The target is the large chain of glutamate synthase [NADPH] from Bacteroidota, possibly a single domain of it.

Target sequence: MHEFVANKKLLVIGYVWPEPKSSAAGSRMLQLIDVFLSENYDVTFASPCAKTDNAFHLNAIGVSQQTIALNNSSFDAFIKTLNPSAVLFDRFMMEEQFGWRVAEQCPKAVRILDTEDLHFLRKGRQQAFKVGKSFNKTHLFSDIAKREIASIYRCDLSLIISKAEMEILANTFKVDKSLLLYLPFMIDDILEIDFAKFPKFEERNHFVTIGNFLHEPNYNAVYI

Starting minibinder: MEEEIEVVIKYKDNDPRERALIALKALIYYIALKNGDPDEDVKIVQDDDDDDGNYRIRLTAYR

Computed backbone of the complex, before any changes:
């Protein structure tokens, strides 16, 4: 009955269209997309934002592009037809705008939040700097923090780019670590690694995969 | 009948680039497990405490 990936459709809902030459966030987004493509995902990138001249040509790498509208039921028809198996929200603002529609129209889709950097943390540091104070815990507890933490709780998994952010979420805000995945920036050379060397995941009644890696990942299936 | 499924990826190098790639592969495994049974309780744990150069990601699910 179970196929680990029966419907390999990823929808990315982007705050902006990726601009890898202009931002590290755009570069990281393309790195994420490249790995999904290498795993035979059909990838669609959707954004409500107008494209700039710096926007990456997603069609050139086989990624479908879709303009979407905020506060518009046209998104519901779009996502019902697309029927993705996973949705990746680029920043919590996209999750706030579209996440409830995804949950309603595609309740089985895995919802993943890519926080990029934690917006509430950056704002808290900016505020401490403006008033000439050292950054401390009082700069963390804001309305933006409440919104962003709520977004994390609404998703199946949230991607976090730094260990400092992981610790703040887990230790200060008491977010369950099982909702979080530490996934920092990758270097372009890593994206040229032969993914055929990674073990193919296979579902079994029970198994444990254990491997020791030296410079290359390896993977062994173990029955338990 | 309910069974535990466990996928363990273990990596013996502190290269943050390789760790990021392994984490991204684990994300794809996470999605596959959730897609196989949406009611399944799938958990993902990164081992940040291993000082022996062993980076470890464990995915567990109940079927």
């Amino acid at each position: 009955m179970h196929e680990f990936v029966a419907n390999k459709k990823l929808l990315v809902i982007g705050y902006v269209w990726p601009e890898p030459k202009s931002s590290a966030a755009g570069s990281r987004m393309l790195q994420l997309i490249d790995v999904f493509l290498s795993e035979n995902y059909d990838v669609t990138f959707a954004s409500p934002c107008a494209k700039t001249d710096n926007a990456f040509h997603l069609n050139a790498i086989g990624v479908s592009q879709q303009t979407i509208a905020l506060n518009n039921s046209s998104f519901d028809a779009f996502i019902k037809t697309l029927n993705p198996s996973a949705v990746l929200f680029d920043r919590f603002m996209m999750e706030e705008q579209f996440g409830w529609r995804v949950a309603e129209q595609c309740p089985k889709a895995v919802r993943i939040l890519d926080t990029e950097d934690l917006h509430f943390l950056r704002k808290g540091r900016q505020q401490a700097f403006k008033v000439g104070k050292s950054f401390n815990k009082t700069h963390l507890f804001s309305d933006i923090a409440k919104r962003e933490i709520a977004s994390i709780y609404r998703c199946d998994l949230s991607l976090i780019i730094s260990k400092a952010e992981m610790e703040i979420l887990a230790n200060t805000f008491k977010v369950d670590k099982s909702l979080l995945l530490y996934l920092p920036f990758m270097i372009d050379d890593i994206l040229e690694i032969d993914f055929a060397k990674f073990p193919k995941f296979e579902e079994r009644n029970h198994f444990v995969t254990i491997g020791n890696f030296l410079h290359e990942p390896n993977y062994n299936a173990v029955y338990i | 009948m309910e069974e535990e499924i466990e996928v363990v990826i273990k990596y013996k190098d502190n290269d943050p680039r390789e760790r990021a790639l392994i984490a991204l592969k684990a994300l794809i495994y996470y999605i596959a497990l959730k897609n196989g049974d949406p009611d399944e309780d799938v958990k993902i744990v990164q081992d940040d405490d291993d000082d022996d150069g062993n980076y470890r990601i464990r995915l567990t699910a109940y079927r």

All structures and binding effects here come from computation rather than measurement.

Is there any binding penalty from mutating the binder's Lys10 to Arg, Arg17 to Glu, Glu40 to Ala and Arg63 to Lys? None is predicted, and no bonus either. On the helix, Arg17 lies against the target's Ile187 and Ile190, whereas Glu only grazes Ile187. On the third strand, Lys63 drops the salt bridge to the target's Glu203. Positions 10 and 40 have little contact either way, and the lost interactions seem dispensable.

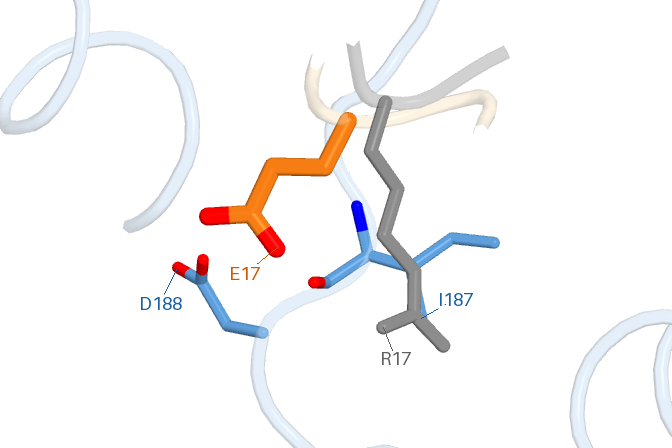
Arg17 to Glu near the target's Ile187 and Asp188, with the old side chain gray, the new one orange and target residues blue. Throughout, dashed lines are the polar contacts of just the one model drawn; the text goes by what most predictions agree on, which may be fewer bonds.

What is the binding consequence of Arg19 to Gln, Leu21 to Phe, Tyr30 to Gln and Ile31 to Lys, all on the helix? Predicted binding is greatly reduced. The variant cannot be placed reliably, so only the parent offers clues. There, Ile31 nestles among the target's Phe36, Ala86, Val110 and Ile112, Tyr30 covers Val110 and Leu157, and Leu21 meets Phe195 and Phe198. Putting polar or charged groups on such greasy surfaces is a plausible cause, though no mutation is tested alone.

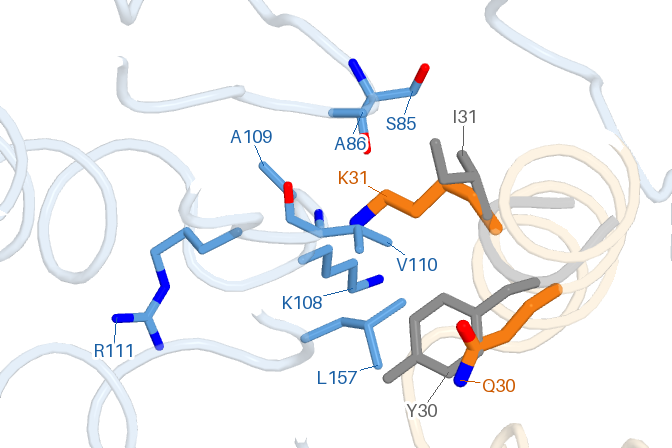
Ile31 to Lys and Tyr30 to Gln, overlaid on the parent's pose near the target's Ala86, Val110 and Leu157.

How do Lys10 to Ile, Tyr11 to Leu and Leu33 to Val alter the interaction? They leave it essentially unaltered in the model. Shortening residue 11 on the first strand gives up the target's Phe213, and shortening residue 33 on the helix gives up its Phe4. Ile10 makes no lasting contact. These spots look peripheral.

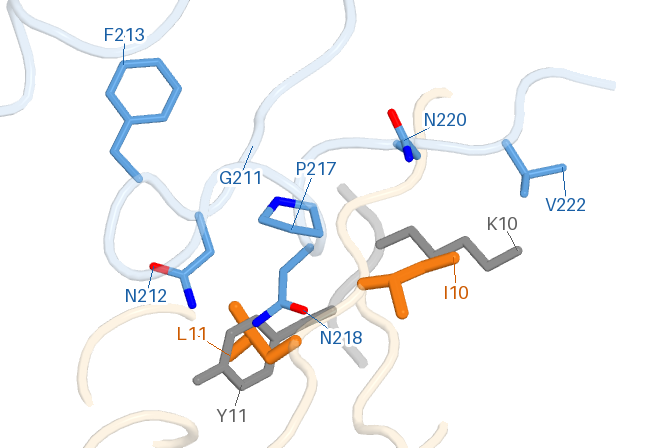
Lys10 to Ile and Tyr11 to Leu near the target's Asn212 and Phe213.

Do Ala23 to Ser, Tyr30 to Trp and Asn35 to His leave affinity intact? Yes, predicted affinity is intact. Along the helix, Ser23 stays at the fringe, and Trp30 covers the target's Val110, Asp156 and Leu157 as Tyr did. His35 rests against the target's Ser85 and Lys108. Positions 30 and 35 both lose hydrogen bonds to the target backbone, suggesting that covering this surface may be enough.

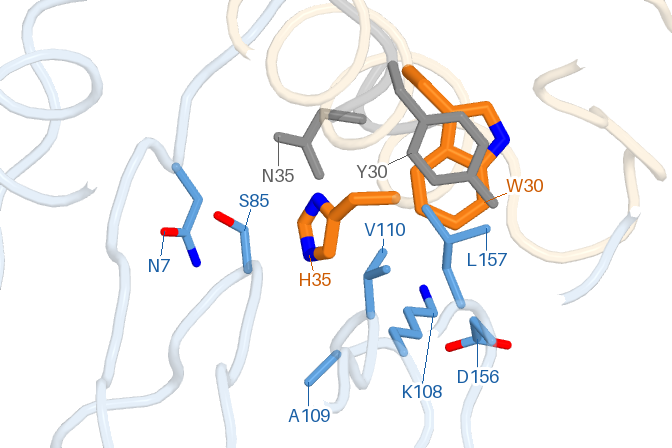
Asn35 to His and Tyr30 to Trp beside the target's Ser85, Lys108, Val110 and Leu157.

What happens to binding with Ile5 to Val, Val7 to Ala, Ile9 to Leu and Tyr11 to Phe? Computed binding stays put. None of these first-strand positions now holds the target, and residues 9 and 11 let go of its Phe213. The strand appears to contribute little in this parent.

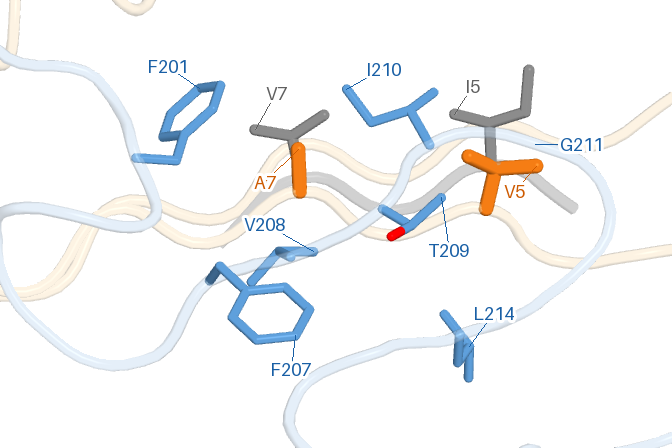
Ile5 to Val and Val7 to Ala near the target's Phe201 and Thr209.

Do Glu4 to Leu, Ala20 to Ser, Leu33 to Phe and Asp37 to Lys carry a penalty? No, nor a bonus, by prediction. On the helix, the small Ser20 keeps the target's Met186 but loses Pro184, and Phe33 leaves the target's Phe4. Leu4 and the loop residue Lys37 make no stable contact, which may explain the tolerance.

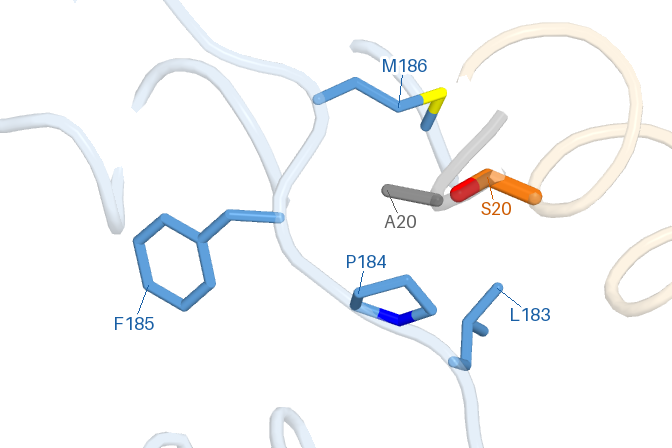
Ala20 to Ser beside the target's Pro184 and Met186.

What follows for binding from Glu4 to Val, Val7 to Ile, Lys25 to Leu and Leu33 to Glu? Modelled binding is about the same. Helix residue 25 trades its salt bridge with the target's Glu39 for simple contact, and the other new side chains stay clear of the target. The binder's Arg17 pairs with the target's Asp188, possibly compensating.

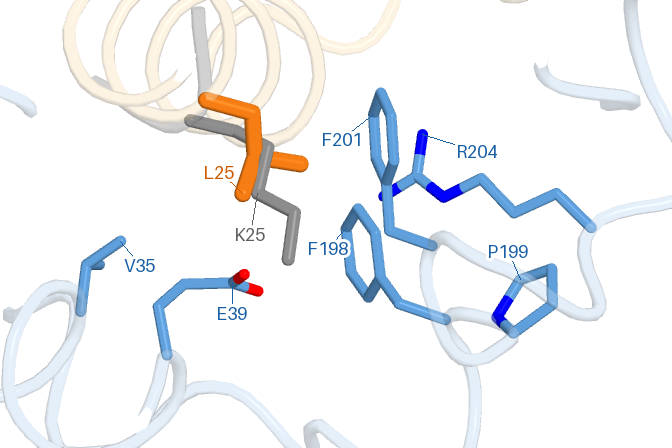
Lys25 to Leu beside the target's Glu39 and Phe198.

How does the interaction respond to Val8 to Tyr, Lys10 to Tyr and Ile44 to Thr? It is predicted to be diminished. On the first strand, Tyr8 gains a backbone hydrogen bond with the target's Ile210, while Tyr10 merely skims the surface. On the second, Thr44 swaps hydrophobic contact with the target's Leu157 for a hydrogen bond to its Leu180 backbone. The new bonds may not repay the lost packing, which includes the binder's Ile28 against the target's Val35.

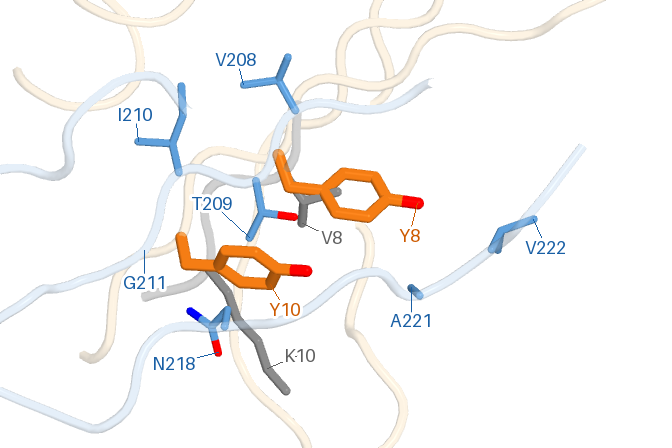
Val8 to Tyr and Lys10 to Tyr along the target's Thr209, Ile210 and Gly211.

Does affinity survive Glu4 to Asp, Ile22 to Leu and Ala32 to Arg? Yes, it is expected to hold. On the helix, Leu22 loses the target's Phe213, and Arg32 reaches the target's Lys8 in place of Phe4. Asp4 is out of contact. That a long, charged side chain fits at 32 suggests an open edge.

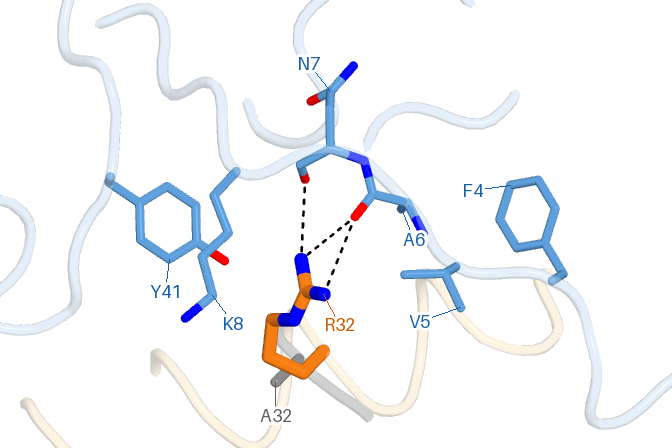
Ala32 to Arg near the target's Phe4 and Lys8.

Suppose we introduce Glu3 to Phe, Glu4 to Asp and Ile5 to Asp: what happens? Predicted binding stays where it is. This start of the first strand only brushes the target in the parent and has no lasting contact afterward, so there is probably little to lose.

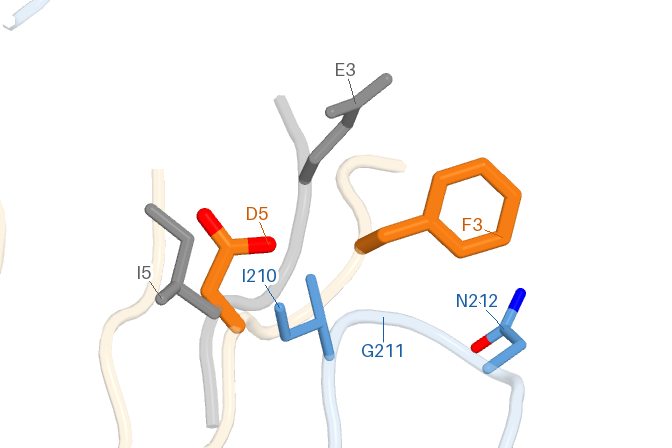
Ile5 to Asp and Glu3 to Phe near the target's Ile210, Gly211 and Asn212.

Is there a cost to Ile9 to Leu, Lys10 to Asn and Ala20 to Ser? The model shows neither cost nor gain. The first strand releases the target's Phe213 at position 9 and picks up Asn220 at position 10, perhaps an even trade. Ser20 again retains the target's Met186.

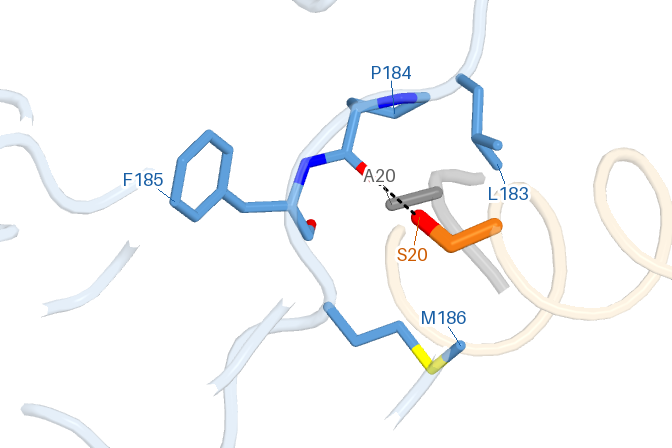
Ala20 to Ser near the target's Leu183, Pro184 and Met186.

What do Ile5 to Arg, Glu6 to Gln, Leu24 to Ser and Asn35 to Leu mean for binding? Predicted binding is enhanced. At the helix end, Leu35 gives up a hydrogen bond to the target's Ser85 backbone but adds contact with Val110, a natural partner for leucine. Arg5 and Gln6 touch only lightly. Ser24 keeps the target's Val35 while losing Leu32, Leu183 and Met186, which hardly explains a gain, although the binder resettles with Ala23 against the target's Leu183. No single mutation can take the credit, and all four carry forward in the new parent.

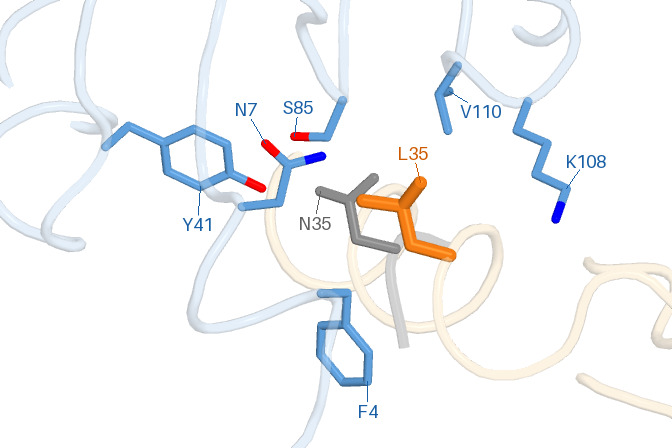
Asn35 to Leu beside the target's Ser85 and Val110.

How is the interaction changed by Glu2 to Ile, Arg5 to Glu, Tyr11 to Val and Ala32 to Gly? It is weakened in the model. Ile2 and Glu5 make glancing contacts, Val11 reaches the target's His206, and Gly32 loses a faint touch on its Phe4. Glycine may loosen the helix, and nearby Lys34 loses both packing and its salt bridge with the target's Asp156. Earlier designs shed that bridge harmlessly, so it is an incomplete explanation.

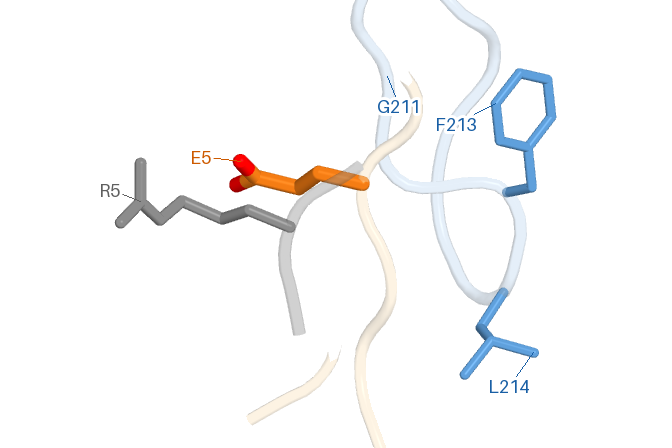
Arg5 to Glu near the target's Gly211, Phe213 and Leu214.

Do Val8 to Ile, Ile9 to Tyr and Lys25 to Ser leave affinity as it was? No, predicted affinity increases. Position 9, out of contact in the parent, now sets an aromatic ring against the target's Phe201, which Ile8 also grazes. Ser25 surrenders the salt bridge to the target's Glu39. As the binder shifts, its Asp13 pairs with the target's Lys163, and its Arg19 escapes that same positive charge to lie on Pro184. Both ring packing and better charge matching could contribute. This design becomes the parent.

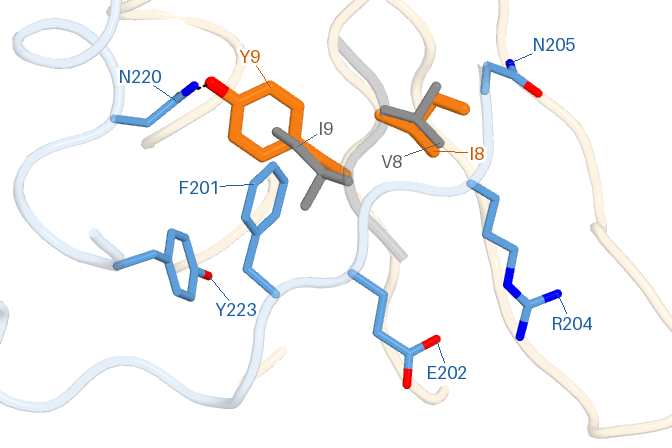
Val8 to Ile and Ile9 to Tyr near the target's Phe201.

What becomes of binding with Glu3 to Asp, Pro16 to Val and Arg63 to Val? It is predicted to fall sharply. Positions 3 and 63 are out of contact before and after, while Val16 on the helix gains the target's Pro184. Elsewhere, the binder's Leu27, Lys34 and Tyr55 lose their packing against the target's Leu181, Asp156 and Lys163, respectively. Removing the rigid proline may reseat the helix, but the contacts do not clearly explain so large a drop.

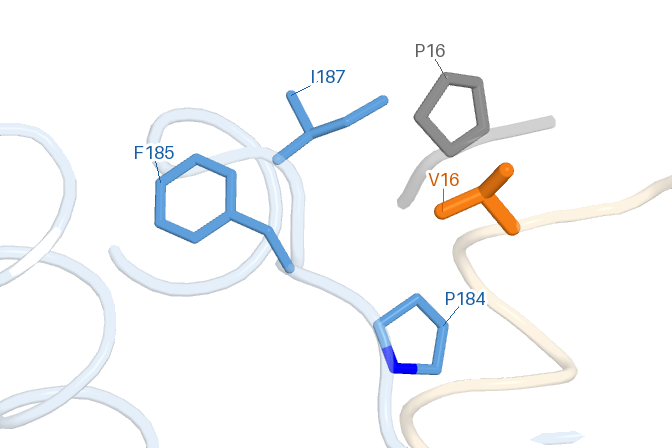
Pro16 to Val beside the target's Pro184 and Ile187.

Any binding penalty from Glu3 to Asp, Ala20 to Pro, Leu33 to Met and Asp37 to Gln? Yes, a penalty is predicted. Of these, only Pro20 engages the target, going from light contact to resting on Pro184, Phe185 and Met186. Proline can distort a helix, however. The binder's Asp13 and Tyr55 lose the target's Lys163, Arg19 returns toward that like charge, and Leu27 leaves the target's Leu181. Asp3 also appears in the previous design, so it cannot be excluded as a cause.

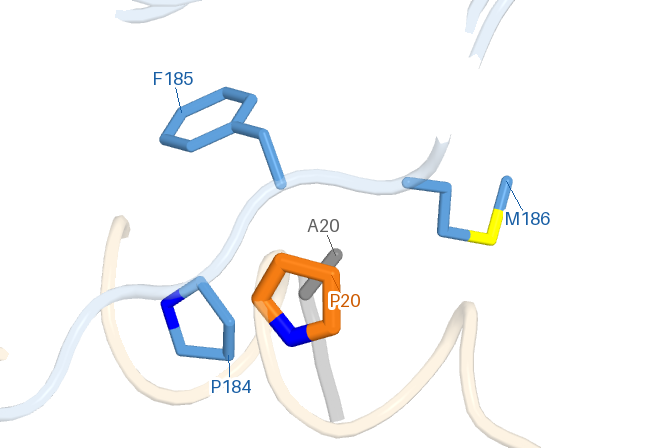
Ala20 to Pro beside the target's Pro184, Phe185 and Met186.

The best design overall, predicted to bind better than the start, combines Ile5 to Arg, Glu6 to Gln, Val8 to Ile, Ile9 to Tyr, Leu24 to Ser, Lys25 to Ser and Asn35 to Leu.

Final sequence: MEEERQVIYKYKDNDPRERALIASSALIYYIALKLGDPDEDVKIVQDDDDDDGNYRIRLTAYR

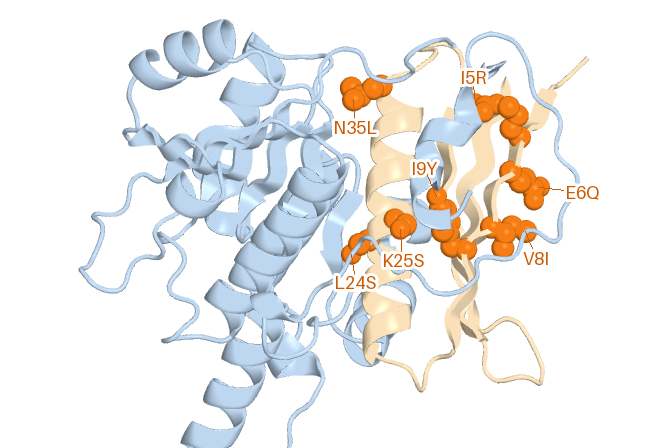
The final complex, with the target pale blue, the binder pale orange and side chains that differ from the start as orange spheres.

For this target, the predictions favor a helix with a hydrophobic face. The binder's Leu27, Ile28 and Ile31 surround the target's Phe36, Leu21 meets Phe195 and Phe198, and Leu35 joins Ile31 on Val110. Position 30 suits an aromatic, Tyr or Trp, over the target's Leu157, and small serines are accommodated at 24 and 25.

Beyond the helix, the favored design places Tyr9 on the target's Phe201 and Ile44 and Ile57 on Leu181, with Gln46 hydrogen bonding to the neighboring backbone. Acidic residues at 13 and 48 complement the target's Lys163, while Lys34 pairs with its Asp156. Binder positions 4 and 33 tolerate varied side chains.

Because mutations came in groups, the cautions are inferences. The predictions argue against polar or charged replacements at 30, 31 and 44, proline at 20, glycine at 32 and removal of Pro16.